Antibody Fv design against an ArnR1-like winged helix-turn-helix protein

The target is an ArnR1-like winged helix-turn-helix domain-containing protein from Adhaeribacter, possibly just one domain of it.

Target sequence: MVASKEIIPLDDVKKEMLEFCLEPHNQKTILEHIRVPVSTDNYKRYVAVLLKQRFIKSDQERNRNSIKQQYVITQKGLNYLKSIS

Starting heavy (HC) and light (LC) chains, each numbered sequentially: VH: QVQLQESGPGLVKPSETLSLTCAVSGHSMTSGVLYGWIRQPPGRGLEWIGSISYSGTAYTNPSLKSRATISVDTSKNQFSLKLNSVTAADTAVYYCARASVLIGAIIYWGQGTLVTVSS VL: DIQLTQSPSFLSASVGDRVTIICRASQGVDDRLAWYQQKPGKAPKLLIYAADILKSGVPSRFSGSGSGTEFTLTISSLQPEDFATYYCQQGLNNTFTFGQGTKVEIK

All structures and binding outcomes here are computed predictions, not measurements.

1. For HC L102I + HC I103Y, the predicted verdict on binding is strongly unfavorable. In the starting design's CDR-H3, Leu102 grazes target Leu22 and Ile73, while Ile103 rests against Leu22. The variant has no reliable pose, so I can only suspect that the new branching or the bulky ring fits this hydrophobic patch badly.

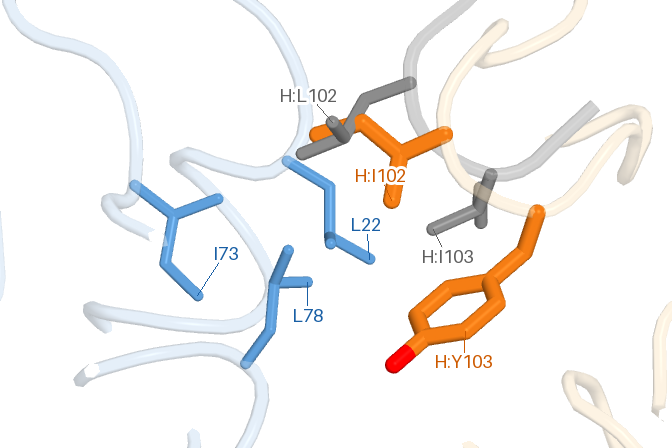
HC L102I + HC I103Y near target Leu22, Ile73 and Leu78, with old side chains gray, new ones orange and target residues blue. Here and below, any dashes link polar atoms that lie close in one sampled model; the discussion ignores those that don't recur across predictions.

2. Relative to the starting design, HC T30S + LC Y49W makes the modelled interaction weaker. Ser30 in CDR-H1 loses threonine's hydrogen bond to target Gln70, though HC His27 picks one up. Framework Trp49 keeps tyrosine's hydrogen bond to target Glu19 and spreads from Leu22 onto Leu78 and Leu81. The larger ring may unsettle CDR-L2, where Ala50 and Asp52 both let go of target Lys82.

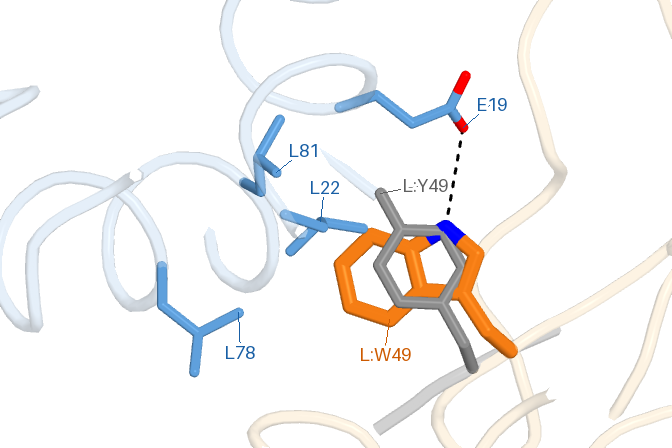
LC Y49W beside target Glu19, Leu22, Leu78 and Leu81.

3. With HC Y108F + LC S56K, the binder likely ranks below the starting design. Position 108 in CDR-H3 hardly reaches target Glu23 with either ring. Lys56 in CDR-L2 retains the backbone hydrogen bond to target Glu19 and adds a salt bridge to Glu16. That looks attractive, and the contacts do not explain the decline.

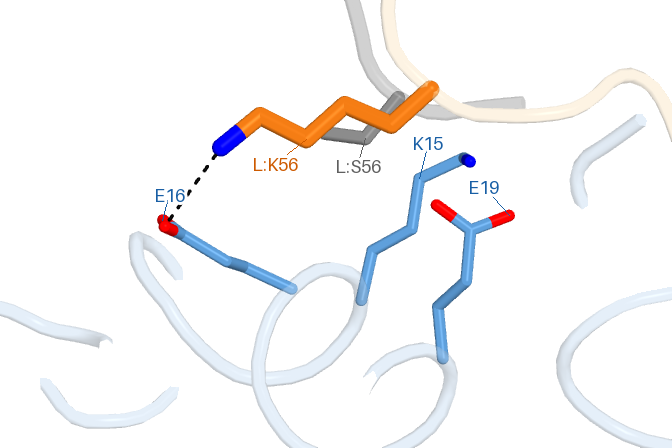
LC S56K beside target Lys15, Glu16 and Glu19.

4. If HC G32A + LC I53T is made, binding is expected to be poorer. Ala32 in CDR-H1 improves on glycine's slight contact with target Pro24. However, Ile53 in CDR-L2 covers Leu78, Leu81 and Lys82 on a target helix, and the smaller, polar threonine holds only Leu81. That lost packing is the likelier cost.

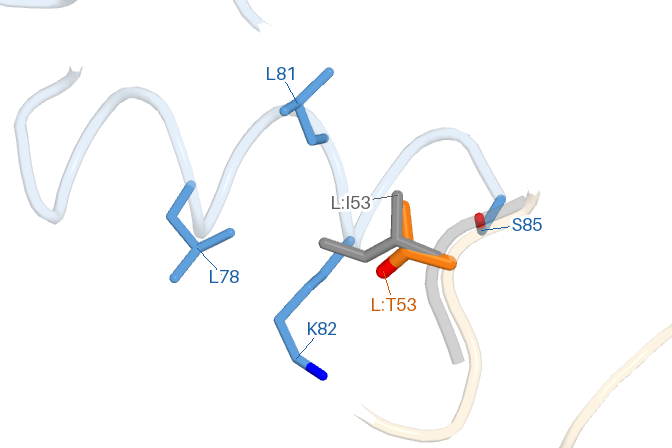
LC I53T beside target Leu78, Leu81, Lys82 and Ser85.

5. Next is HC R98Y + LC L54W + LC S56N, and predicted binding is diminished. Tyr98 in CDR-H3 lies against target Glu23 but cannot replace arginine's salt bridge, and HC Val33, Ser100 and Ile107 lose their packing there. Trp54 in CDR-L2 leans on target Lys15 and Ser85 but drops the backbone bond to Ser85, while Asn56 keeps the one to Glu19. I suspect the disruption around Glu23 matters most.

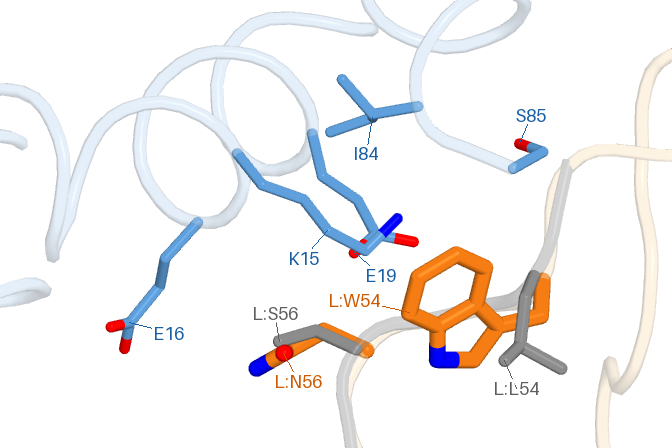
LC L54W + LC S56N near target Lys15, Glu16, Glu19, Ile84 and Ser85.

6. In variant HC L102I + LC I53Y, computed affinity falls far below that of the starting design. No dependable pose emerges. Tyrosine may be too large for Ile53's place on the target helix, but L102I also appears in variant 1, which points to Leu102 mattering more than its light contacts suggest.

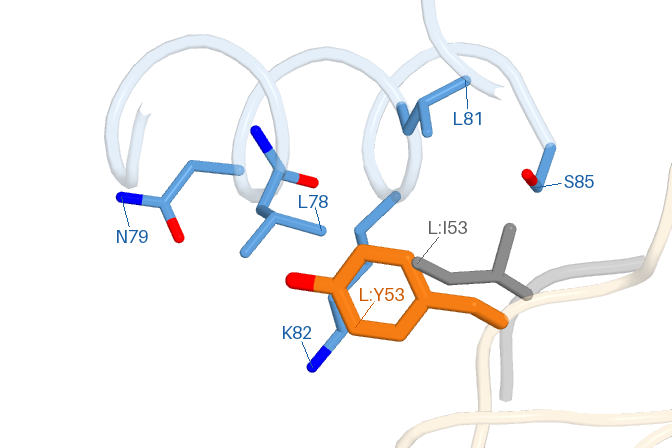
LC I53Y near target Leu78, Asn79, Leu81, Lys82 and Ser85.

7. For LC A50K + LC S56T, the predicted verdict is about neutral. Lys50 in CDR-L2 loses alanine's backbone bond to target Lys82, and LC Asp31 loses its salt bridge to the same lysine, perhaps because of the added positive charge. Thr56 gains a second hydrogen bond to target Glu19, which may compensate. The starting design stays.

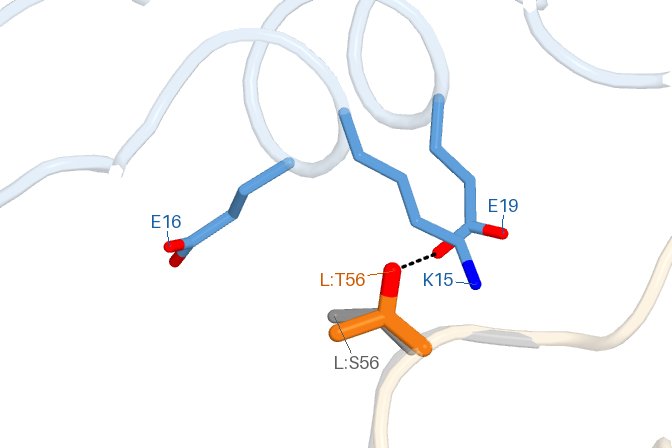
LC S56T beside target Lys15, Glu16 and Glu19.

8. Relative to the starting design, HC S100Y + HC L102G makes the predicted interaction much weaker. Ser100 in CDR-H3 sits close in, hydrogen bonding to the backbone of target Leu22 and touching Glu23. The variant cannot be placed with confidence. Tyrosine probably lacks room, and glycine both removes Leu102's side chain and may loosen the loop.

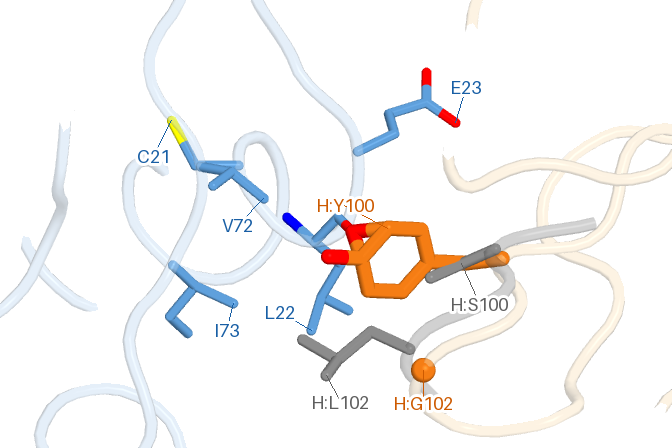
HC S100Y + HC L102G near target Cys21, Leu22, Glu23, Val72 and Ile73.

9. With HC S100D + LC K55L, the binder likely ranks far below the starting design. Again the pose is unresolved. Aspartate would bring negative charge up to target Glu23, and leucine removes the salt bridge from CDR-L2 Lys55 to target Glu19. Both plausibly clash with this acidic surface.

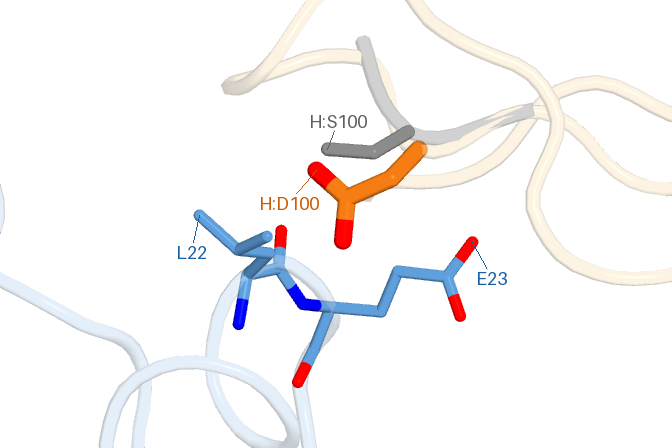
HC S100D laid onto the earlier design's pose, beside target Leu22 and Glu23.

10. If HC S100A + LC D52S is made, binding is expected to be much better. Ala100 gives up serine's hydrogen bond and nestles against target Leu22 and Glu23. Ser52 in CDR-L2 loses aspartate's salt bridge to target Lys82, and LC Ala50's backbone bond there goes too. Those polar contacts are evidently dispensable, and a small nonpolar group may suit position 100, though neither mutation is tested alone. This becomes the best design so far.

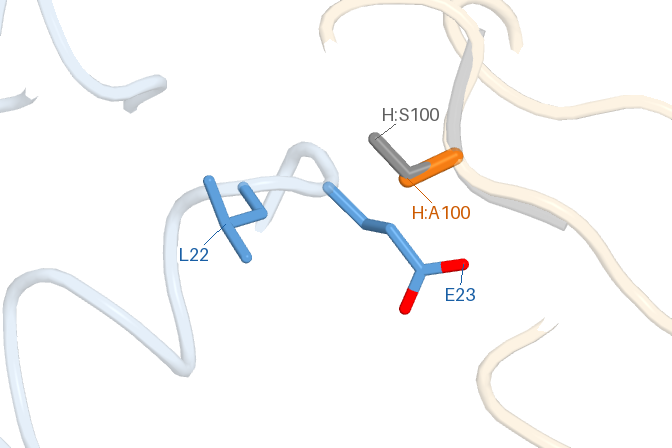
HC S100A beside target Leu22 and Glu23.

11. Here we have HC Y54H + HC Y108R, and modelled binding is essentially unaffected. Position 54 in CDR-H2 makes no lasting target contact with either residue, and Arg108, like tyrosine, only brushes target Glu23. HC His27 shifts from target His25 to the Pro24 backbone, with no apparent net benefit. Variant 10 stays.

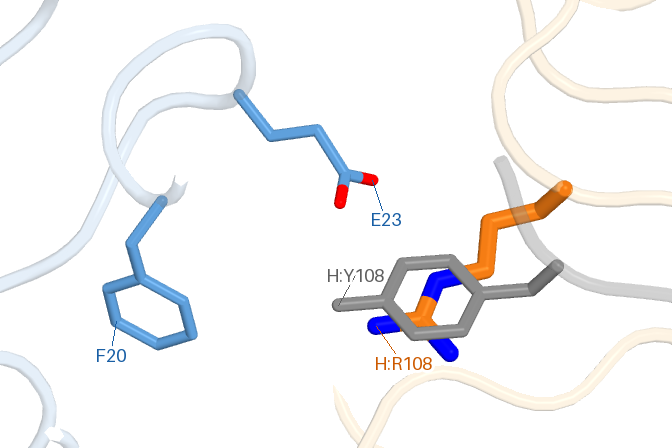
HC Y108R near target Phe20 and Glu23.

12. In variant HC T30V + HC I103T, predicted affinity drops sharply relative to variant 10. Valine lacks the hydroxyl that bonded to target Gln70, and Thr103 contacts target Leu78 in place of Leu22. HC His27 also releases target His25, and LC Lys55 loses its salt bridge to Glu19. The losses are too scattered to assign to one mutation.

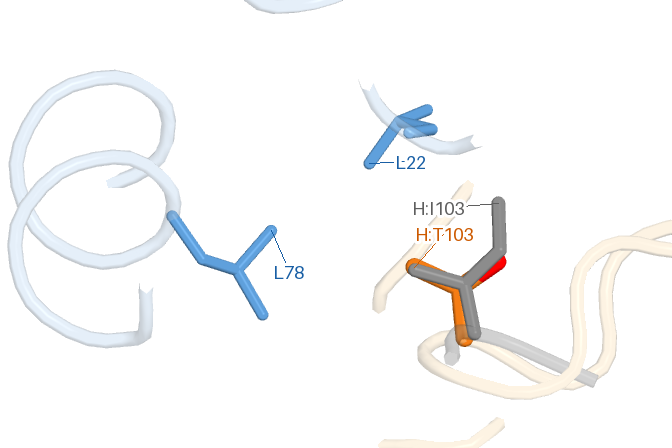
HC I103T beside target Leu22 and Leu78.

13. For HC G32E + HC Y108R + LC F96I, the predicted verdict is favorable. Glu32 reaches across target Pro24 and Val72, where glycine scarcely met Pro24. Arg108 now forms a salt bridge with target Glu23, which it did not in variant 11, so its effect seems to depend on context. Position 96 in CDR-L3 stays out of contact. The gains apparently outweigh losing HC Thr30's bond to target Gln70, and all three mutations are carried forward.

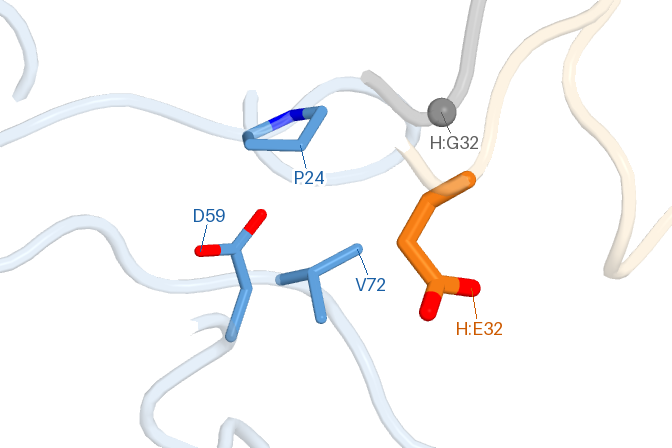
HC G32E near target Pro24, Asp59 and Val72.

14. Relative to variant 13, HC I107T + LC R32Y + LC S52F makes the computed interaction weaker. Thr107 in CDR-H3 adds a hydrogen bond to target Glu23, Phe52 settles against target Lys82 and Ser85, and Tyr32 in CDR-L1 loses arginine's faint contact with target Gln75. Meanwhile, packing is lost from HC Glu32 to Pro24, HC Arg108 to Glu23 and LC Asp31 to Lys82. The new contacts may come at the expense of better ones.

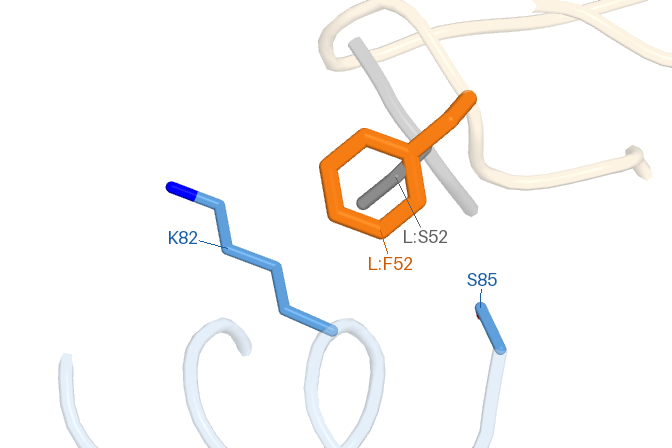
LC S52F beside target Lys82 and Ser85.

15. With HC M29I + HC I103T, the binder likely ranks below variant 13. Position 29 in CDR-H1 has no steady hold on the target before or after. Ile103 spans target Leu22 and Leu78, whereas threonine keeps only Leu78, and HC Arg108 loses packing against Glu23. New light-chain hydrogen bonds to target Gln75 and Glu19 do not rescue the variant.

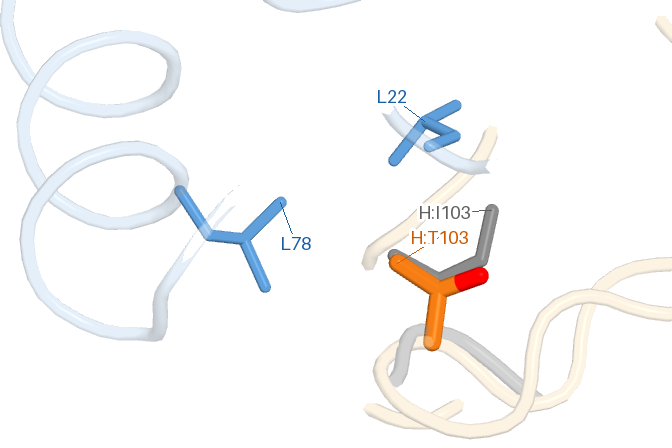
HC I103T, from the variant with HC M29I, beside target Leu22 and Leu78.

16. If HC Y35E + HC I103T is made, binding is expected to be better than for variant 13. Thr103 again keeps only target Leu78, but this time HC Ile107 regains Leu22. Position 35 in CDR-H1 makes no stable target contact as either residue, so any contribution is presumably indirect. Since Thr103 also occurs in variants 12 and 15, its partner mutation seems to matter, although the contacts do not show how. This pair joins the best design so far.

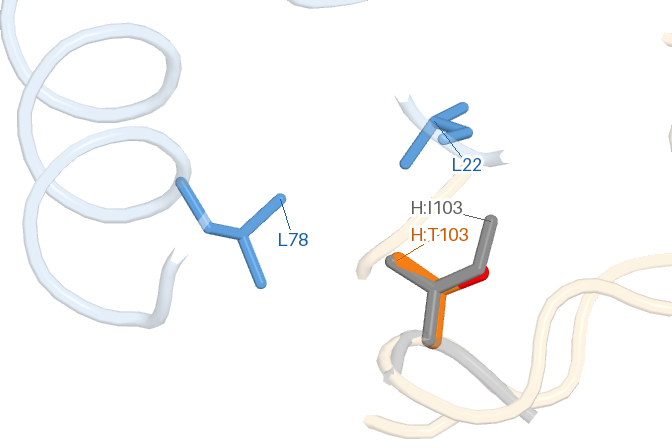
HC I103T, from the variant with HC Y35E, beside target Leu22 and Leu78.

17. With HC A100D + LC S56D, predicted binding is greatly diminished relative to variant 16. There is no trustworthy pose. Ala100 had rested on target Leu22, next to Glu23, and Ser56 had hydrogen bonded to Glu16 and Glu19. Both aspartates would face glutamates, so repulsion is a reasonable inference, consistent with variant 9.

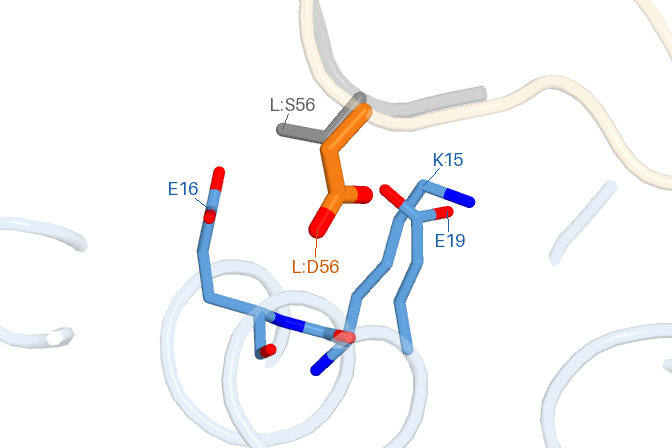
LC S56D laid onto the earlier design's pose, near target Lys15, Glu16 and Glu19.

Variant 16 is the best overall, with a confidently modelled interface and far better predicted binding than the start. It carries HC G32E + Y35E + S100A + I103T + Y108R and LC D52S + F96I.

Final sequences: VH: QVQLQESGPGLVKPSETLSLTCAVSGHSMTSEVLEGWIRQPPGRGLEWIGSISYSGTAYTNPSLKSRATISVDTSKNQFSLKLNSVTAADTAVYYCARAAVLTGAIIRWGQGTLVTVSS VL: DIQLTQSPSFLSASVGDRVTIICRASQGVDDRLAWYQQKPGKAPKLLIYAASILKSGVPSRFSGSGSGTEFTLTISSLQPEDFATYYCQQGLNNTITFGQGTKVEIK

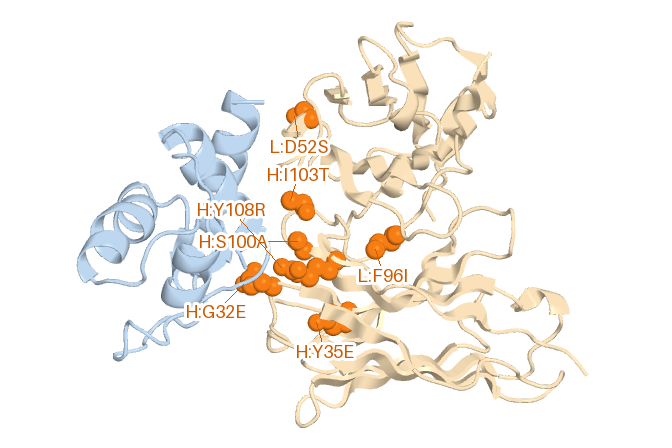
The final complex, with the target pale blue, the binder pale orange and side chains that differ from the start as orange spheres.

What the predictions favor, bearing in mind that mutations always came in groups, is nonpolar cover for target Leu22, Leu78 and Leu81, surrounded by complementary charges. Keep HC 100 small, preferably alanine, and retain HC Leu102, which ends up against target Ile73 through Gln75 and Leu78. HC Ile107, LC Tyr49 and LC Ile53 complete that cover, while threonine at HC 103 works only in some contexts.

At the edges, the favored design meets target Glu23 with HC Arg98 and Arg108, Lys82 with LC Asp31, and Glu16 and Glu19 with LC Ser56, aided at Glu19 by Tyr49's hydroxyl. HC Glu32 adds reach over target Pro24 and Val72. The predictions argue against bulk or negative charge at HC 100, aspartate at LC 56, and replacing HC Arg98, HC Leu102 or LC Ile53. An extra salt bridge or hydrogen bond is no guarantee of better predicted binding.